Biochemist: The target is the iron-sulfur cluster assembly protein CyaY from Azotobacter vinelandii: MSLTEARFHELIDDLQQNVEDVFEDSDLDVDLENSAGVLSVRFENGSQLILSRQEPLRQLWLAARSGGFHFDYDEAGGRWICDASGDSLGELLARVTLEQIGEELEFPEL

The starting antibody Fv is: VH: QVTLVESGGGVVQPGRSLRLSCAFSGFSLSTSGMGVGWIRQAPGKGLEWVAHIYWEDDKYYNPALKSRFTISRDNSKNTLYLQMNSLRAEDTAVYFCARIYWSNDFLFDYWGQGTTVTVSS VL: DIQMTQSPSFLSASVGDRVSITCKASQDIKRYVAWYQQKPGKAPKLLIYYASYLQSGVPDRFSGSGSGTDFTLTISSLQPEDFATYYCQQYYSYPWTFGQGTKLEIK

Modelled complex:
Amino acid sequence: MSLTEARFHELIDDLQQNVEDVFEDSDLDVDLENSAGVLSVRFENGSQLILSRQEPLRQLWLAARSGGFHFDYDEAGGRWICDASGDSLGELLARVTLEQIGEELEFPEL
Amino acid sequence: QVTLVESGGGVVQPGRSLRLSCAFSGFSLSTSGMGVGWIRQAPGKGLEWVAHIYWEDDKYYNPALKSRFTISRDNSKNTLYLQMNSLRAEDTAVYFCARIYWSNDFLFDYWGQGTTVTVSS
Amino acid sequence: DIQMTQSPSFLSASVGDRVSITCKASQDIKRYVAWYQQKPGKAPKLLIYYASYLQSGVPDRFSGSGSGTDFTLTISSLQPEDFATYYCQQYYSYPWTFGQGTKLEIK
């Protein structure tokens, strides 16, 4: 079942808020910017994560130090799944955060 | 305006070394999501990926070349380098410098005009 | 290494024609394909990424399609400036590899 445009944007807004909440609830000094549908997470060491919405394919894209990752929403599981690896967004965010700043964070089912 | 200009090509004998430079402007490699890399094209042949470097200094190499080629950068000069050691005849090619940016899925969106390396005895 | 095989190697066409160029990957690469245009003596130019996304500044007569192993670049109405060599590239896994090219010539 494909997502409607409105449903897609609601899901992206929800995931971006969850990601912001994880970083805001952490002890990490991060700069969060959400502008024009793009969430930017800038760490104290200058490293960055970029989460952008790609409406034509109903995808979330993550840009990290290690490259670009593309996620489809799994309605049955209620989370975003990487098309290449099968990792959830939460798993991949935890991995790239550890790689980029050496911190272990726990993300909800995303 | 994004530009990339390669230099340092020339004619060299097999077994020698050569360092290529790419001076770029209109962007900074310190910008998150940015990268630059080298792609080569032998005469009459297709394209071959050589190496690239991302804004945090993560480097990726074609494994066939990794033992002989080293990519590096100097952010204060907006310059990318390719150190090529133990050159062989099959390294004869035009070497292009190209920019990578996150918004087009980390692909090569701007290219220089290339510099020619000829390895000949 | 992932092999990218393009067909045809050469294509003759007239201005105004619709043309298609195909690229086949040696394994499933999802949608991780890009297309480049190269004119003689010039650097390549990025046209398409992630199988179907049009690069900024590229005319909308260019389109890309496919997933898995089979990919197509289509030019809907050929213009004089479109006569060039076209390359596909996979970026699913390292090393990044290109197809051998398709030369599009004026008929």

Structural biologist: All structures and binding effects here are computed, and would need experiments to confirm them.

Biochemist: Numbering each chain sequentially, with target residues unprefixed, what do H:Ser32Glu, H:Met34Val and H:Ser103Gly do?

Structural biologist: H:Ser32 hydrogen-bonds to Gln48; the other two have no steady target contact. Predicted binding is about the same, so the starting sequence remains the working design. H:Glu32 trades that bond for a salt bridge with Arg42, while H:Glu56 loses its bond to Ser47. The gain and losses may cancel.

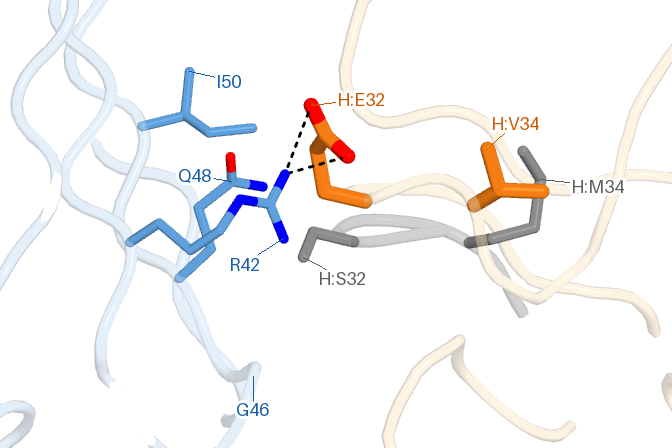
H:Ser32Glu and H:Met34Val, with old side chains gray, new ones orange, and target Arg42, Gly46, Gln48 and Ile50 blue. Dashes in these pictures mark polar contacts in a single prediction; some don't hold up in repeat predictions, and the text doesn't count them.

Biochemist: What about H:Tyr54Trp, H:Phe106Leu and L:Tyr50Lys?

Structural biologist: H:Tyr54 grazes Arg65, and H:Phe106 rests on Ala63, Gly67 and Gly68. L:Tyr50, in CDR-L2, lies against Leu57, Gln59, Trp61 and His70 and hydrogen-bonds to Gln59 and Asp83. The variant is predicted to bind far more weakly and is dropped. No reliable binding arrangement emerges. Losing two well-packed rings could explain this, though no mutation is isolated.

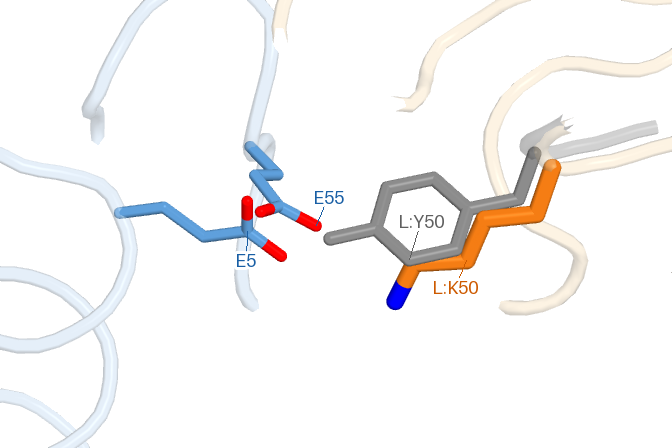
L:Tyr50Lys with target Glu5 and Glu55, the old binder overlaid on the new pose.

Biochemist: And H:Gly33Ala, H:Met34Val and H:Glu56Asp?

Structural biologist: Only H:Glu56, in CDR-H2, engages the target, hydrogen-bonding to Ser47 and pairing with Arg65. The set is predicted to be tolerated, without gain, and is not kept. The shorter aspartate loses Ser47 but retains the salt bridge, suggesting that the hydrogen bond is dispensable.

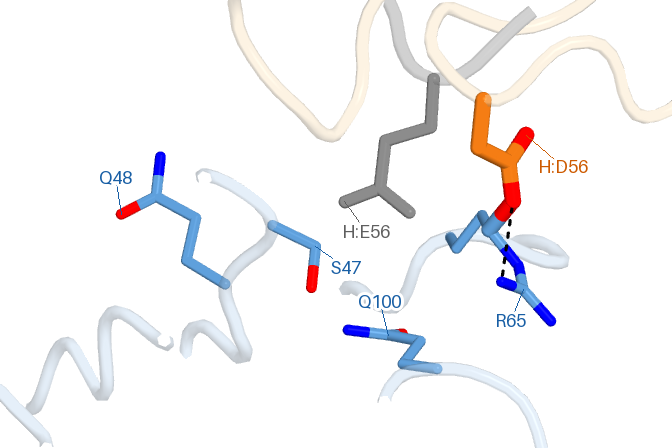
H:Glu56Asp with target Ser47, Gln48, Arg65 and Gln100.

Biochemist: Suppose H:Gly33Ala and H:Met34Val come with L:Tyr94Thr instead?

Structural biologist: None of the original residues contacts CyaY consistently. This variant outperforms the start in silico and becomes the working design. H:Ala33, in CDR-H1, brushes Gln48 and Ile50, H:Ser32 shifts its hydrogen bond to the Gln48 backbone, and H:Glu56 loses its bond to Ser47. The loop may sit better, but these contacts don't establish which mutation matters.

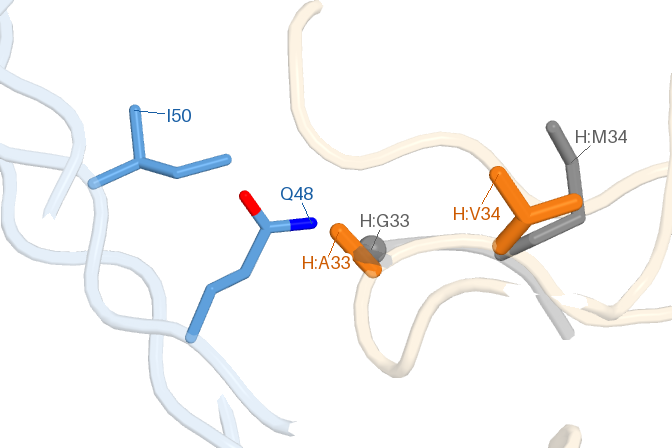
H:Gly33Ala and H:Met34Val with target Gln48 and Ile50.

Biochemist: How do L:Arg31Val and L:Tyr50Leu fare?

Structural biologist: L:Arg31 leans on Leu57, and L:Tyr50 still has its packing and both hydrogen bonds. The pair is predicted to be severely damaging and is discarded. The antibody cannot be placed with confidence. Leucine is hydrophobic but has neither ring nor hydroxyl, a plausible cause, although L:Arg31Val may contribute.

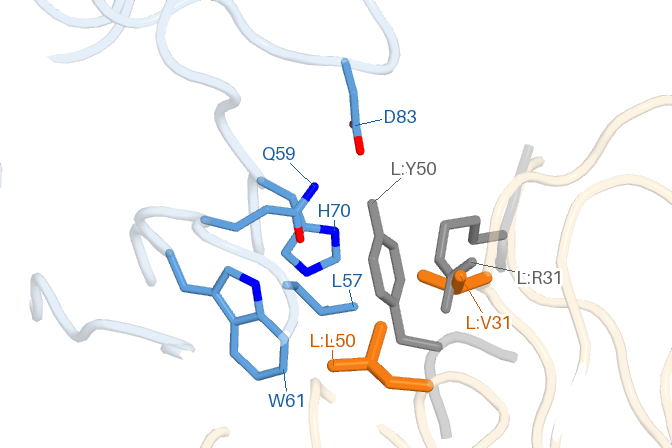
L:Tyr50Leu and L:Arg31Val with target Leu57, Gln59, Trp61, His70 and Asp83.

Biochemist: What of L:Lys30Arg with L:Tyr50His?

Structural biologist: L:Lys30 only skims Asp83 and Ala84, whereas L:Tyr50 bonds to Gln59 and Asp83. This is expected to hurt greatly, so the working design stands. Again the pose is uncertain. Histidine is aromatic, but may be too short to reproduce tyrosine's bonds. All three variants replacing L:Tyr50 point to its importance, though each carries other mutations.

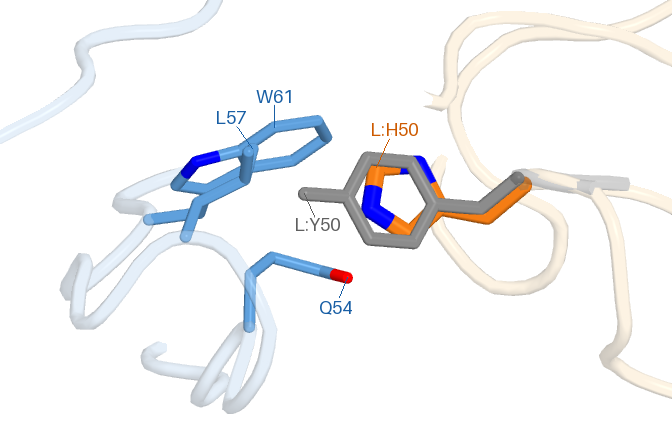
L:Tyr50His with target Gln54, Leu57 and Trp61, the old binder overlaid on the new pose.

Biochemist: And H:Ala33Val with H:Tyr101Thr?

Structural biologist: H:Ala33 just reaches Gln48 and Ile50, while H:Tyr101, in CDR-H3, has no stable target partner. The variant is predicted to bind more tightly, and both mutations carry forward. Valine packs against Ile50, and H:Thr101 stays unengaged. A fuller hydrophobic contact is a reasonable explanation, but an indirect effect of the threonine is possible too.

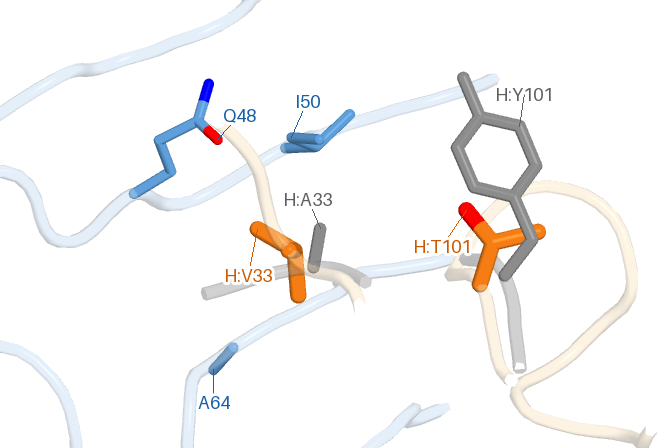
H:Ala33Val and H:Tyr101Thr with target Gln48, Ile50 and Ala64.

Biochemist: What does H:Trp55Tyr do alone?

Structural biologist: This CDR-H2 tryptophan now lies on Gly46 and Ser47. Predicted binding hardly changes, so it stays. Tyrosine keeps both contacts and hydrogen-bonds to the Asn45 backbone, but packing is lost between H:Asp58 and Arg65 and between L:Tyr53 and Pro56. A smaller ring seems sufficient here.

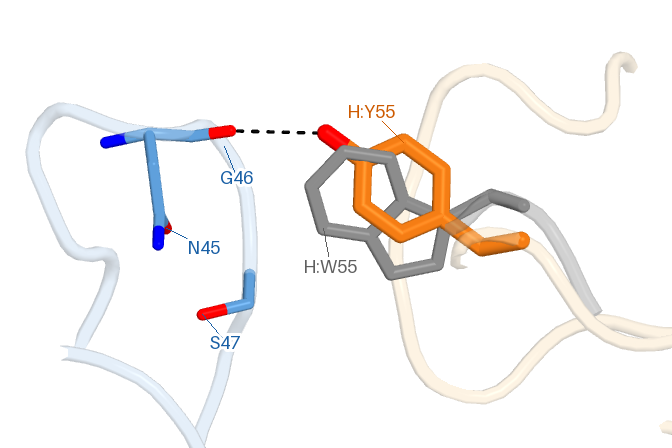
H:Trp55Tyr with target Asn45, Gly46 and Ser47.

Biochemist: How about H:Val33Gln and L:Tyr32Leu?

Structural biologist: H:Val33 touches Ile50. L:Tyr32, in CDR-L1, hydrogen-bonds to His70 and Asp83 and packs against both and Ala84. The variant underperforms badly in silico and is set aside. Glutamine keeps Ile50 and adds hydrogen bonds to Gln48, but leucine scarcely reaches His70, and L:Arg31 and L:Tyr50 lose some packing. Losing the tyrosine's network probably outweighs the new bonds.

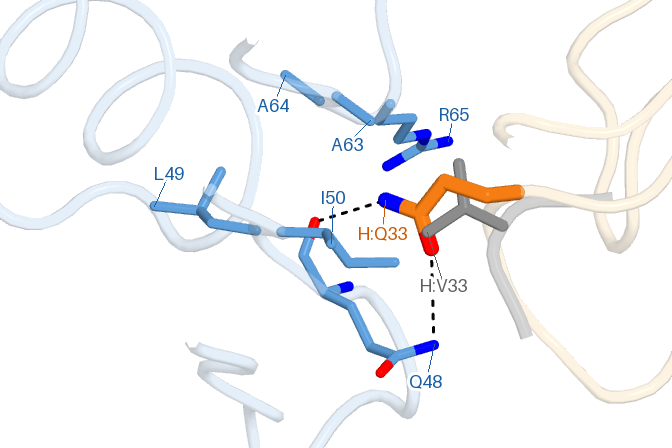
H:Val33Gln with target Gln48, Ile50, Ala63 and Arg65.

Biochemist: What if H:Trp55Tyr accompanies L:Tyr53Phe?

Structural biologist: H:Trp55 covers Gly46 and Ser47, and L:Tyr53, in CDR-L2, meets Gln54, Pro56, Leu57 and Trp61. The pair is predicted to be tolerated but no better, leaving the working design unchanged. H:Tyr55 holds only Gly46, while L:Phe53 keeps everything except Pro56, so the L:Tyr53 hydroxyl appears unnecessary.

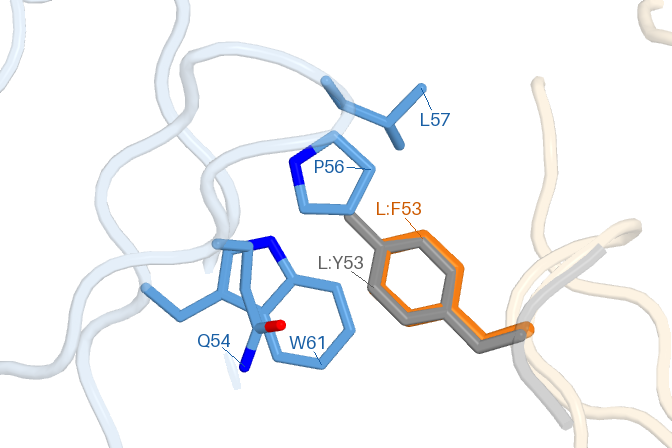
L:Tyr53Phe with target Gln54, Pro56, Leu57 and Trp61.

Biochemist: And H:Trp55Phe, H:Ser103Gln and L:Tyr53Phe together?

Structural biologist: The two aromatics start with those same contacts, and H:Ser103 has no lasting one. This combination is predicted to be advantageous and becomes the working design. H:Phe55 rests on Ser47, L:Phe53 on Gln54, Leu57 and Trp61, and H:Gln103 finds no steady partner. The contacts don't explain the gain, and no single mutation can take credit.

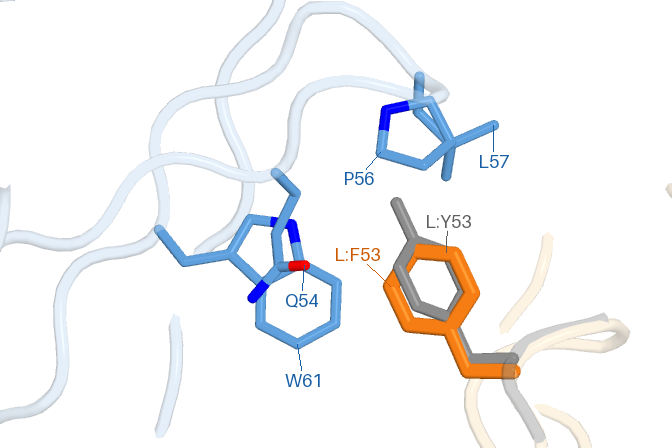
L:Tyr53Phe in this variant, beside target Gln54, Pro56, Leu57 and Trp61.

Biochemist: What happens with H:Asp58Trp, L:Tyr32Arg and L:Phe53Arg?

Structural biologist: H:Asp58 forms a salt bridge with Arg65, L:Tyr32 bonds to His70 and Asp83, and L:Phe53 covers Gln54, Leu57 and Trp61. The variant is predicted to bind more weakly and is not adopted. Tryptophan touches Arg65 without pairing charges. L:Arg32 bonds to His70 and the Gly68 backbone but leaves Asp83, and L:Arg53 bonds to Gln54 but leaves Trp61. New hydrogen bonds, including several from the heavy chain, apparently cannot replace the lost ring packing and salt bridge.

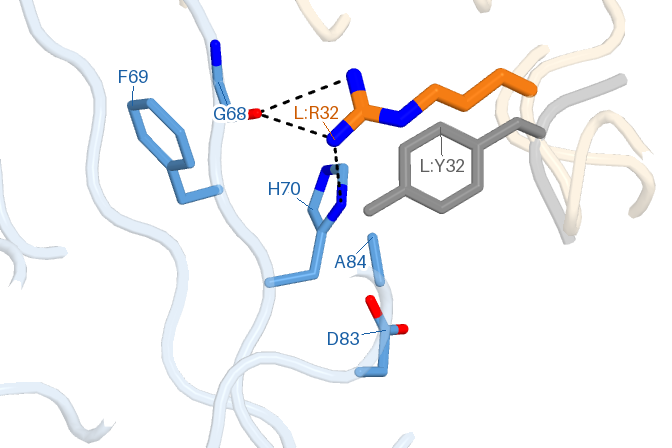
L:Tyr32Arg with target Gly68, Phe69, His70, Asp83 and Ala84.

Biochemist: What about H:Thr101Glu?

Structural biologist: The threonine makes no persistent target contact. The mutation is expected neither to help nor to hurt, so threonine remains. Glutamate makes none either, which probably explains why its charge matters little.

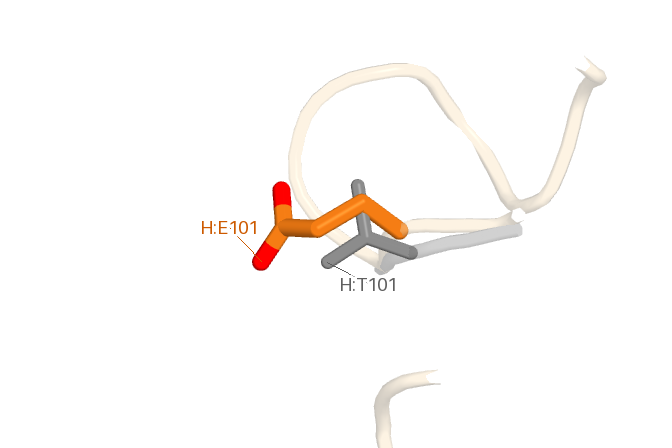
H:Thr101Glu, with no target residue near enough to draw.

Biochemist: And L:Tyr92Val?

Structural biologist: This CDR-L3 tyrosine sits against Ala84. The variant underperforms in silico, and tyrosine is retained. Valine loses that contact, L:Tyr32 stops packing against Asp83 and Ala84, and H:Asp105 stops packing against His70. The large ring may therefore brace nearby parts of the interface.

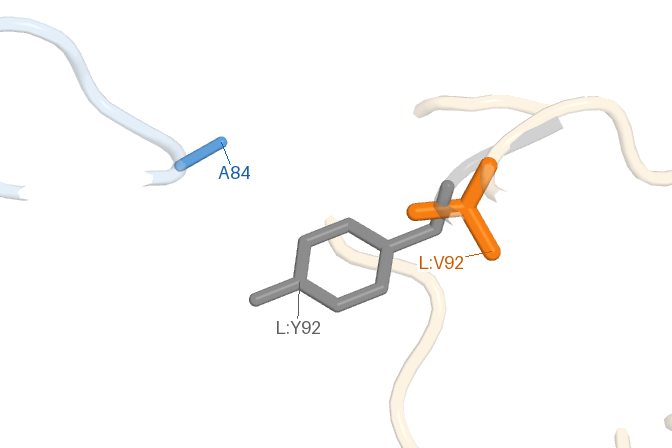
L:Tyr92Val with target Ala84.

Biochemist: Which design is best overall?

Structural biologist: The working design carrying H:Gly33Val, H:Met34Val, H:Trp55Phe, H:Tyr101Thr, H:Ser103Gln, L:Tyr53Phe and L:Tyr94Thr. It is predicted to bind far more tightly than the start, with a confidently modelled interface: VH: QVTLVESGGGVVQPGRSLRLSCAFSGFSLSTSVVGVGWIRQAPGKGLEWVAHIYFEDDKYYNPALKSRFTISRDNSKNTLYLQMNSLRAEDTAVYFCARITWQNDFLFDYWGQGTTVTVSS VL: DIQMTQSPSFLSASVGDRVSITCKASQDIKRYVAWYQQKPGKAPKLLIYYASFLQSGVPDRFSGSGSGTDFTLTISSLQPEDFATYYCQQYYSTPWTFGQGTKLEIK

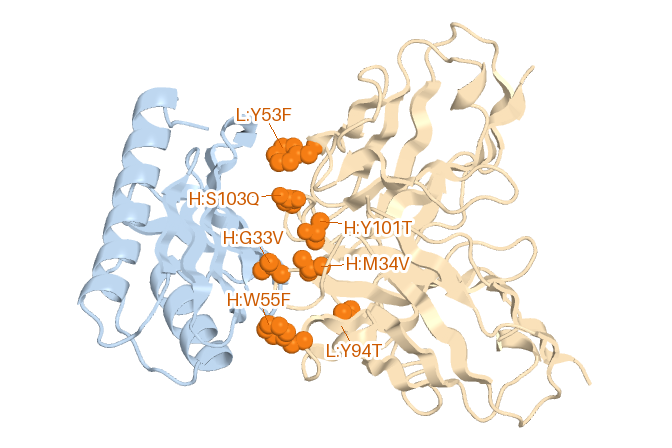
The final complex, with target pale blue, binder pale orange and side chains differing from the start as orange spheres.

Biochemist: So what does CyaY want from a binder?

Structural biologist: The predictions favor aromatic rings over the surface formed by Leu57, Trp61, His70, Asp83 and Ala84. They favor tyrosine at L:32 and L:50, where it both packs and hydrogen-bonds to Asp83, and at L:92 as a likely support. Phenylalanine suffices at L:53.

On the heavy chain, they favor a small hydrophobic residue at H:33, where valine meets Ile50 or, in the final model, Ala63. H:55 accepts all three rings tried, and H:Asp58 supplies a negative charge opposite Arg65. H:Trp102 and H:Phe106 pack around Ala63, H:Asp105 bonds to His70, and L:Tyr49 touches Trp61, though none of these four is varied alone.

The predictions disfavor variants that trade the light chain's contacting rings for smaller or charged side chains, even when hydrogen bonds appear elsewhere.